Q: What is the target?

A: It is a DUF1491 family protein from Rhodobacterales. The binding site is mainly a helix near its N-terminus, together with the flanking loops and a little of the C-terminal end. All structures and outcomes here are computational predictions, with nothing measured in an assay.

Q: The target sequence is: MNVRITTEFWISAYRKRLQLLEIPAFVVKKGDDTAGSILIKLNRLDGNAELFHRTLNENFDREWTLFSAASETEIDNTITQQLKFDADLWVLEVEDKNGRHLLDDKSLNA

The starting binder, an 88-residue minibinder, is: DEFEEYPISDLEYYVIYYLSSDPYFDSSDSYSSKSTRREYAKMDLELLEAALEAFEKEKPDSGEDSEEYDDFIDFLKDLIDDIRKYLQ

The predicted pose of the binder on its target:
């Protein structure tokens, strides 16, 4: 039996953790519930944004890494490009002036 | 108590269903009262603690499945800790 965390469970838990801190998190694009990849857009509410994704490290474990940091417009264009290549992709927007995306918590690498 | 009788895969689905059905997860709903948010957090906590206990009992001793269980258990523990912190 596969016990790996489904994408929809990860998304639900991540949004819950942010909501407990009163950090808004919106699903911009819903992807595949079971195994869809995830992009996290951090909107710093100053015209700039950061985009995060998971990559494999040396041990073949996933970890969150910075994909791009630019103006929000440039980040949105990047998201649009990524969605052309992957219809199963989830996109979330996290809004926080202080940049509290929580993705440095190692359990969220799962 | 109903969670103790489900296979592990059904428990994961049940947890996802309840967590996803929490109206607080519709993050645009800023009008939820503090008492309502706390009540859903308590319900989530009870469900997640039961899920954690079940996964810890079902974890195989070794192999790739053991590592996947460890990842899931760590994920649940951090979520549970955040909810407990909120409820303090």
């Amino acid at each position: 039996m596969n016990v790996r965390i489904t994408t929809e469970f990860w998304i639900s838990a991540y949004r819950k953790r942010l909501q407990l801190l009163e950090i808004p998190a919106f699903v911009v694009k819903k992807g595949d519930d079971t195994a869809g990849s995830i992009l996290i857009k951090l909107n710093r509410l100053d015209g700039n944004a950061e985009l995060f994704h998971r990559t494999l490290n040396e041990n073949f474990d996933r970890e969150w890494t910075l994909f791009s940091a630019a103006s929000e417009t440039e980040i949105d264009n990047t998201i649009t490009q990524q969605l052309k290549f992957d219809a199963d992709l989830w996109v979330l927007e996290v809004e926080d002036k202080n940049g509290r995306h929580l993705l440095d918590d190692k359990s969220l690498n799962a | 108590d109903e969670f103790e009788e489900y296979p592990i895969s059904d428990l994961e689905y049940y947890v996802i269903y309840y967590l996803s059905s929490d109206p607080y997860f519709d993050s645009s709903d800023s009008y939820s009262s503090k008492s309502t948010r706390r009540e859903y957090a308590k319900m989530d906590l009870e469900l997640l603690e039961a899920a954690l206990e079940a996964f810890e009992k079902e974890k195989p001793d070794s192999g790739e499945d053991s590592e996947e269980y460890d990842d899931f258990i760590d994920f649940l523990k951090d979520l549970i800790d955040d909810i407990r912190k909120y409820l303090q």

How do they meet?

A: Binder helices 1 and 3 make most of the contact. The binder's V15, I16, F72, F75 and L76 gather around the target's F9, while its L79 lies against the target's A13, K16 and R17. Binder D22 and D44 form salt bridges with target K16, and binder D82 with target R17.

Q: With the S9A+Y86F variant, is the binder predicted to become less sticky toward the target?

A: Yes, far less, so the starting design remains the running best. Binder S9 has no lasting target contact beforehand, and Y86 rests against the target's L20. Both mutations remove a hydroxyl, and the variant cannot be placed reliably on the target. The old contacts do not explain so large a drop.

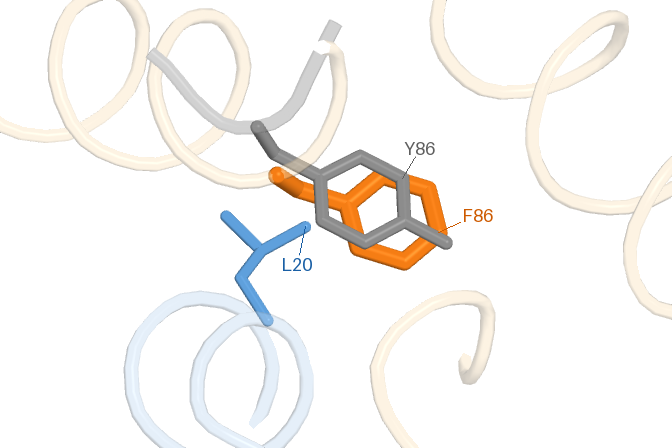
Y86F near the target's L20, with the variant laid onto the earlier pose, the old side chain gray, the new one orange and target residues blue. The close-ups each come from a single predicted structure, whose polar contacts are dashed; some don't hold up in repeat predictions, and the text doesn't count them.

Q: Is Y18Q predicted to be a gain-of-affinity mutation?

A: Yes, predicted affinity improves, and this becomes the running best. Neither tyrosine nor glutamine at this helix 1 position keeps in contact with the target. Elsewhere, binder I83 gains contact with target L20, and binder F75 loses target L108. The benefit is presumably indirect.

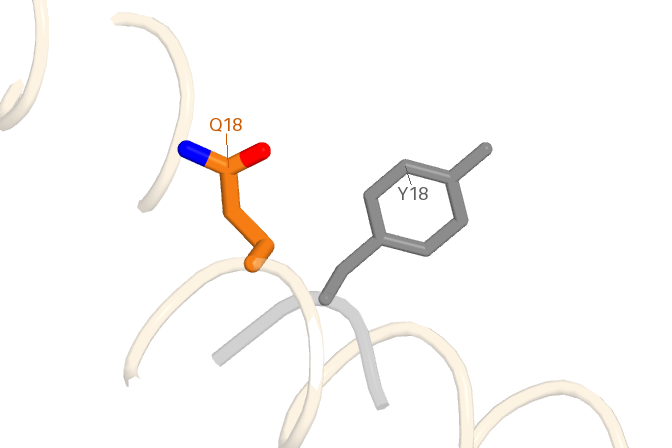
Y18Q, with no target residue close enough to be drawn.

Q: Does E12Q+Y13K+F72L impair predicted binding?

A: No, it improves predicted binding, and all three mutations carry forward. Binder Q12 keeps the glutamate's contact with target F9 and adds hydrogen bonds to the target's T6 and R4 backbone. An amide can donate hydrogen bonds where a carboxylate cannot, which may suit this loop. Binder position 13 stays off the interface, L72 retains target F9 but gives up I5, and binder E68 gains a salt bridge with target R4. No single mutation can take the credit.

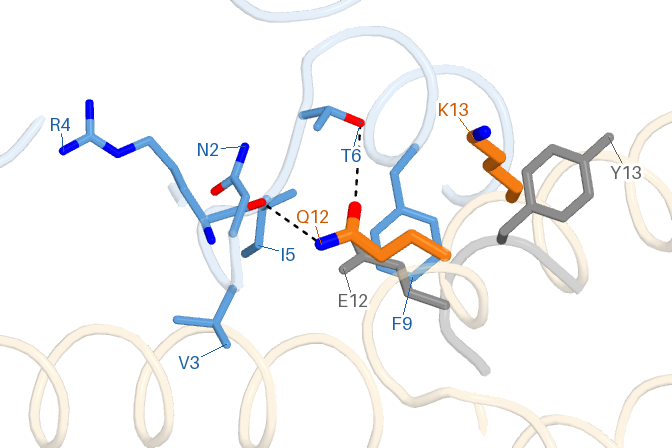
E12Q+Y13K near the target's N2, V3, R4, I5, T6 and F9.

Q: Is L79A expected to damage the interface?

A: Yes, predicted binding suffers badly, and the mutation is dropped. The leucine in binder helix 3 spans the target's A13, K16 and R17, whereas the alanine variant has no dependable bound arrangement. Lysine and arginine have hydrocarbon stems that a leucine can cover, and alanine is probably too short to do so.

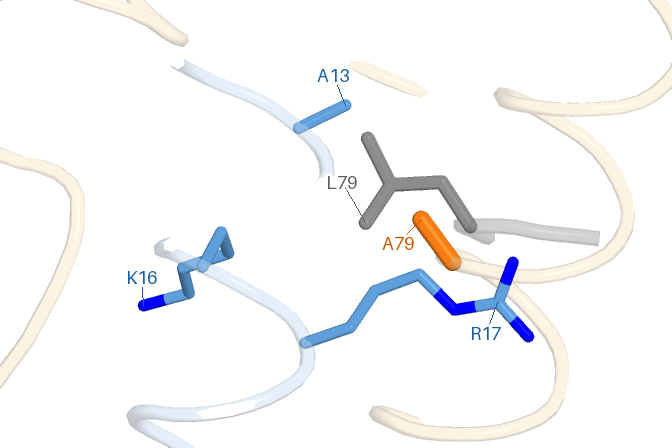
L79A, laid onto the earlier pose, beside the target's A13, K16 and R17.

Q: Does D22S+E68D make the binder less sticky in the prediction?

A: Yes, less sticky, so the running best stands. In the binder's loop, position 22 trades its salt bridge with target K16 for a backbone hydrogen bond, and Y24 gains contact with that lysine. Binder D68 preserves the salt bridge with target R4 and lies against V3 and R4. The lost charge pair is the likelier cause, though it is not isolated.

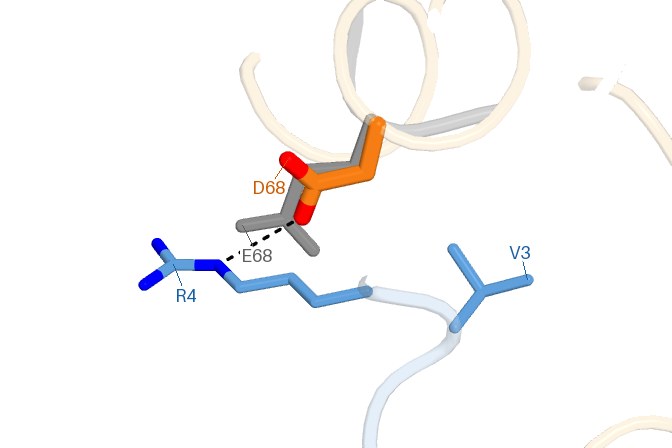
E68D beside the target's V3 and R4.

Q: Is S9D+L76A+D82P a predicted gain in affinity?

A: No, it sharply reduces predicted affinity and is discarded. Beforehand, binder S9 grazes target M1, L76 touches target F9, and D82 pairs with target R17. Afterward, no convincing complex emerges. Alanine offers less hydrophobic surface, while proline removes the charge and may disrupt helix 3. Any of the mutations could contribute.

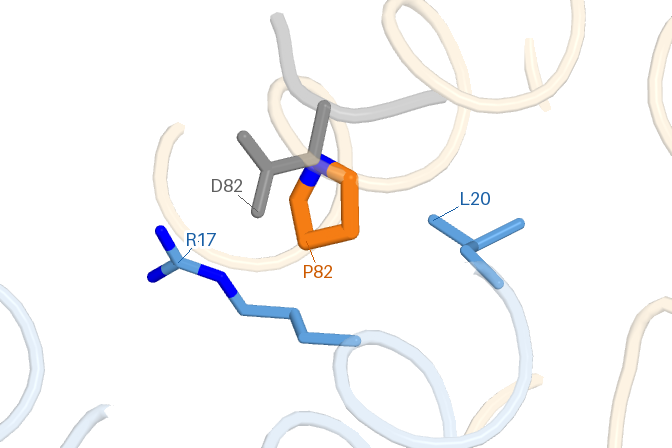
D82P, laid onto the earlier pose, near the target's R17 and L20.

Q: Does V15I impair modelled binding?

A: No, modelled binding improves, making this the running best. Both valine and isoleucine in binder helix 1 contact the target's F9. Isoleucine keeps the branched, nonpolar shape and adds a carbon, so it plausibly fills the space beside the ring more fully.

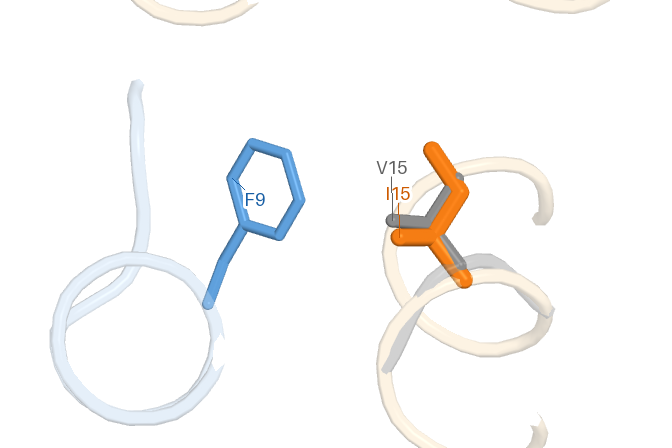
V15I beside the target's F9.

Q: Would L19F+F75Y+L79V be expected to damage the interface?

A: Yes, binding likely suffers greatly, and none is kept. In the running best, binder L19 meets target S12 and K16, F75 covers target I5, F9, W10 and A13, and L79 lies along the target helix. The variant's placement is too uncertain to assign contacts. It adds bulk at 19, puts a hydroxyl into a nonpolar patch at 75 and shortens 79, each a possible misfit.

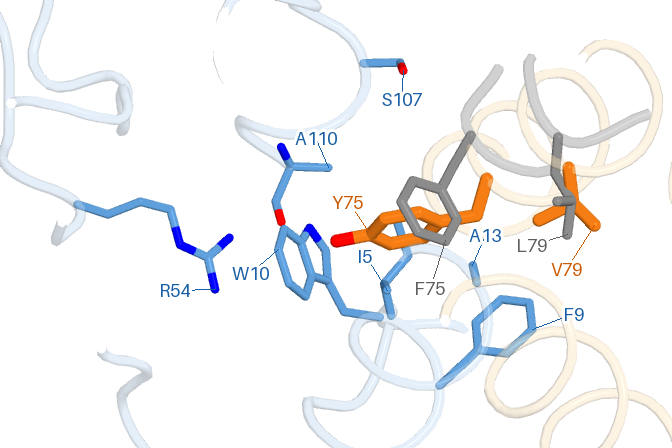
F75Y+L79V, laid onto the earlier pose, with target residues including I5, F9, W10 and A13.

Q: With Y69W, is the binder predicted to be less sticky?

A: No, about equally sticky, and the running best keeps its tyrosine. The larger ring in binder helix 3 holds on to target V3 and also reaches M1, but the salt bridge between binder E68 and target R4 disappears. These changes may offset each other, or both may matter little.

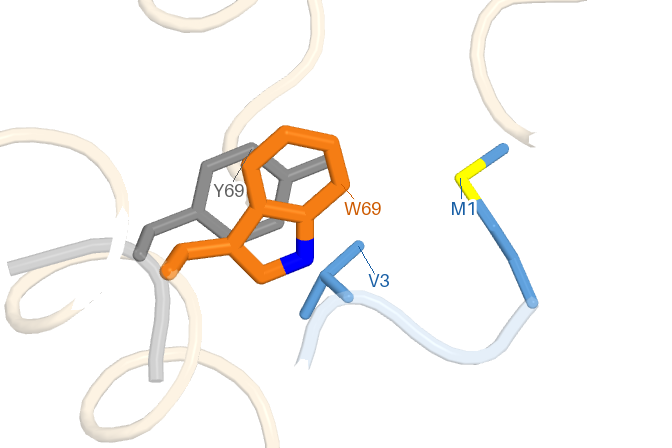
Y69W beside the target's M1 and V3.

Q: Does K13A+E68D+F75A bring a predicted gain in affinity?

A: No, predicted affinity falls steeply, and the variant is set aside. Binder K13 has no regular target partner, E68 pairs with target R4, and F75 covers target I5, F9, W10 and A13. No trustworthy binding mode remains after the mutations. Removing the ring from that hydrophobic patch is the most plausible cause, although the other changes may contribute.

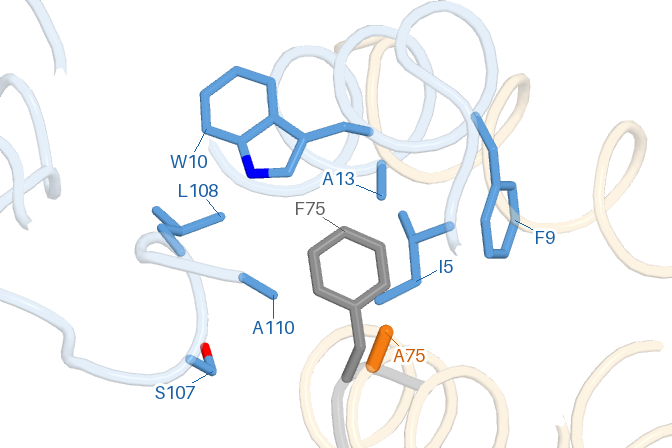
F75A, laid onto the earlier pose, with target residues including I5, F9, W10 and A13.

Q: Does L19V+L72K+I83V impair computed binding?

A: Yes, computed binding is severely impaired, so the running best is unchanged. Originally binder L19 contacts target S12 and K16, L72 contacts target I5 and F9, and I83 contacts target L20. The variant finds no well-defined position. The valines shorten nonpolar side chains, and lysine brings a charge to a hydrophobic surface where burying it could be costly.

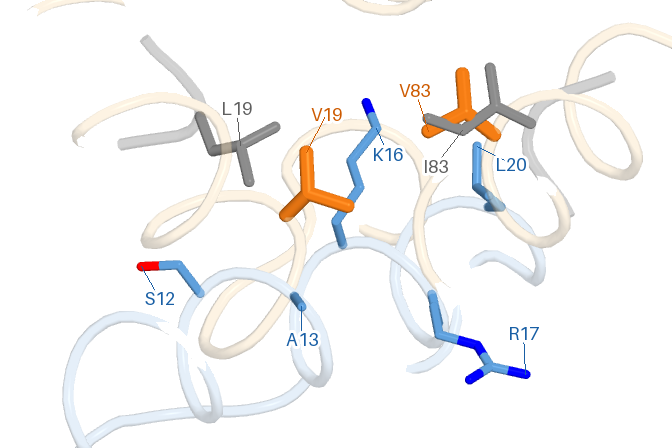
L19V+I83V, laid onto the earlier pose, near the target's S12, A13, K16, R17 and L20.

Q: Is D1S+D78A likely to damage the interface?

A: No, it likely benefits binding, and both mutations join the running best. Binder position 1 is off the interface either way. Binder D78 hydrogen-bonds to target S107 but sits near the target's negatively charged D105, while alanine only brushes target R17 and S107. Relieving that repulsion may outweigh the lost hydrogen bond, though D1S could also play a part.

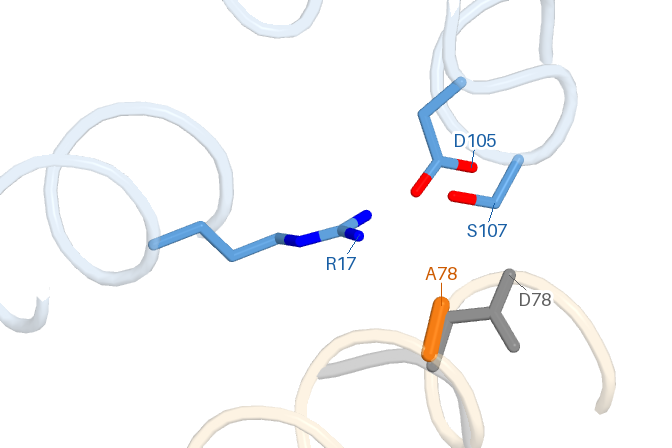
D78A near the target's R17, D105 and S107.

Q: Does the E68D+D71E+Y86F variant come out less sticky in the prediction?

A: No, about equally sticky, and it is not carried forward. Binder D68 retains target V3 and adds a salt bridge with R4. Binder position 71 moves from faint contact with target I5 to resting against A110, and F86 meets target L20 as tyrosine does. These conservative changes seem tolerated, suggesting that Y86F alone does not account for the S9A+Y86F result.

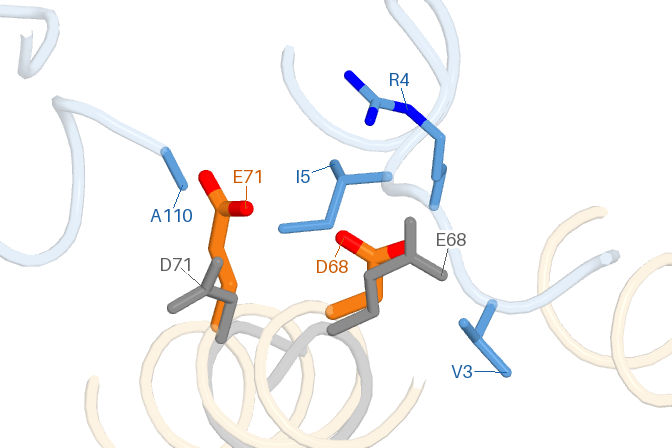
E68D+D71E near the target's V3, R4, I5 and A110.

Q: Is D22S+A78S predicted to raise affinity?

A: No, it reduces predicted affinity and is not kept. Binder S78 gains a hydrogen bond to target S107, while position 22 again exchanges its salt bridge with target K16 for a backbone hydrogen bond. Binder L19 also hydrogen-bonds to that lysine through backbone, and Y24 gains contact with target K16 and L20. A second decline involving D22S suggests that such contacts do not replace the charge pair.

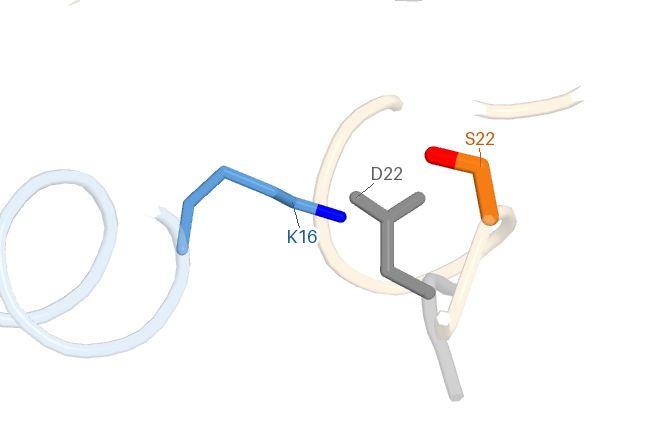
D22S beside the target's K16.

Q: Does D22S+L76K+L79D impair predicted binding?

A: Yes, heavily, and the running best stays. The binder adopts a different pose in which none of the mutated residues keeps a target contact. Gone are the salt bridge to target K16, binder L76's light touch on target F9, and binder L79's hold on the target helix. Charges in place of both leucines probably spoil the nonpolar face, despite the nearby positive target residues.

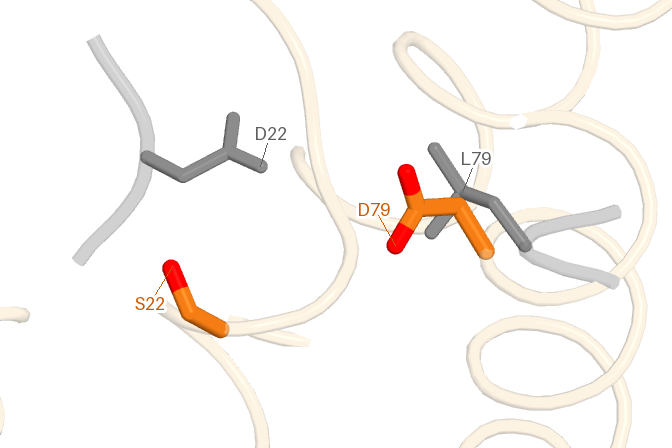
L79D+D22S, with the old binder laid onto the new pose and no target residue close enough to be drawn.

Q: Would S9K+Y69L damage the modelled interface?

A: No, binding likely holds at about the same level, and neither mutation is adopted. Binder position 9 loses a glancing contact with target N2. Binder L69 meets target V3 as tyrosine does, while binder E68 shifts from target V3 to R4. Position 69 apparently accepts several sizable hydrophobic side chains.

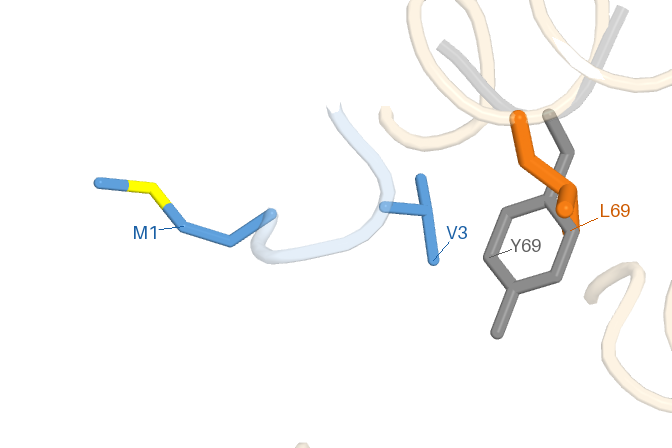
Y69L near the target's M1 and V3.

Q: With P23S+A78W+L79Y, is the binder predicted to become less sticky?

A: Yes, much less, and the variant is dropped. Binder position 23 loses its backbone hydrogen bond to target Q19. Binder W78 reaches target D105, S107 and L108, hydrogen-bonding to D105, while Y79 keeps target A13 and K16 but loses R17. The pose shifts: binder Y24 gains target K16, but binder L19, D22 and I83 lose target S12, K16 and L20, respectively. The large rings may push the binder out of position.

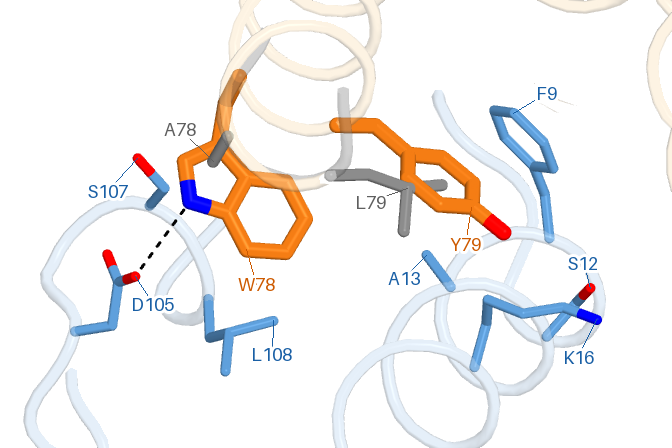
L79Y+A78W with target residues including A13, K16, D105, S107 and L108.

Q: Which design is best overall?

A: The one carrying D1S+E12Q+Y13K+V15I+Y18Q+F72L+D78A. It is predicted to bind far better than the start, with a confidently modelled interface. Its sequence is: SEFEEYPISDLQKYIIYQLSSDPYFDSSDSYSSKSTRREYAKMDLELLEAALEAFEKEKPDSGEDSEEYDDLIDFLKALIDDIRKYLQ

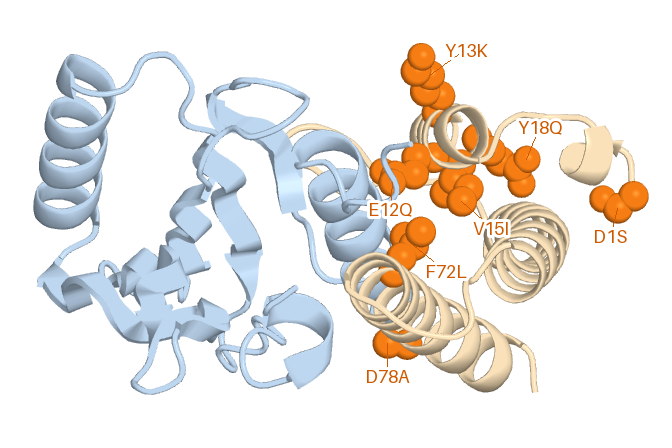
The final complex, with the target pale blue, the binder pale orange and side chains that differ from the start as orange spheres.

Q: What does this target want from a binder?

A: The predictions favor a closely fitted hydrophobic face. Binder I15, I16, L72 and F75 surround the target's F9, with isoleucine preferred to valine at 15. Binder L19, L79, I83 and Y86 continue that face toward target L20. The clearest requirement is leucine at 79: alanine alone is very damaging, and every other replacement appears in a much poorer variant.

Around that face, they favor acidic binder residues at 22, 44 and 82, opposite target K16 and R17. The best design also has glutamine at 12, hydrogen-bonding to the target's N-terminal loop, and a small, uncharged residue at 78, although both arrive with other mutations. Binder positions 68 and 69 look more permissive, and glutamine at 18 helps without direct contact.

The predictions argue against shrinking or charging the central hydrophobic residues, crowding 78 and 79 with large rings, putting proline in helix 3, or giving up the salt bridge from binder D22.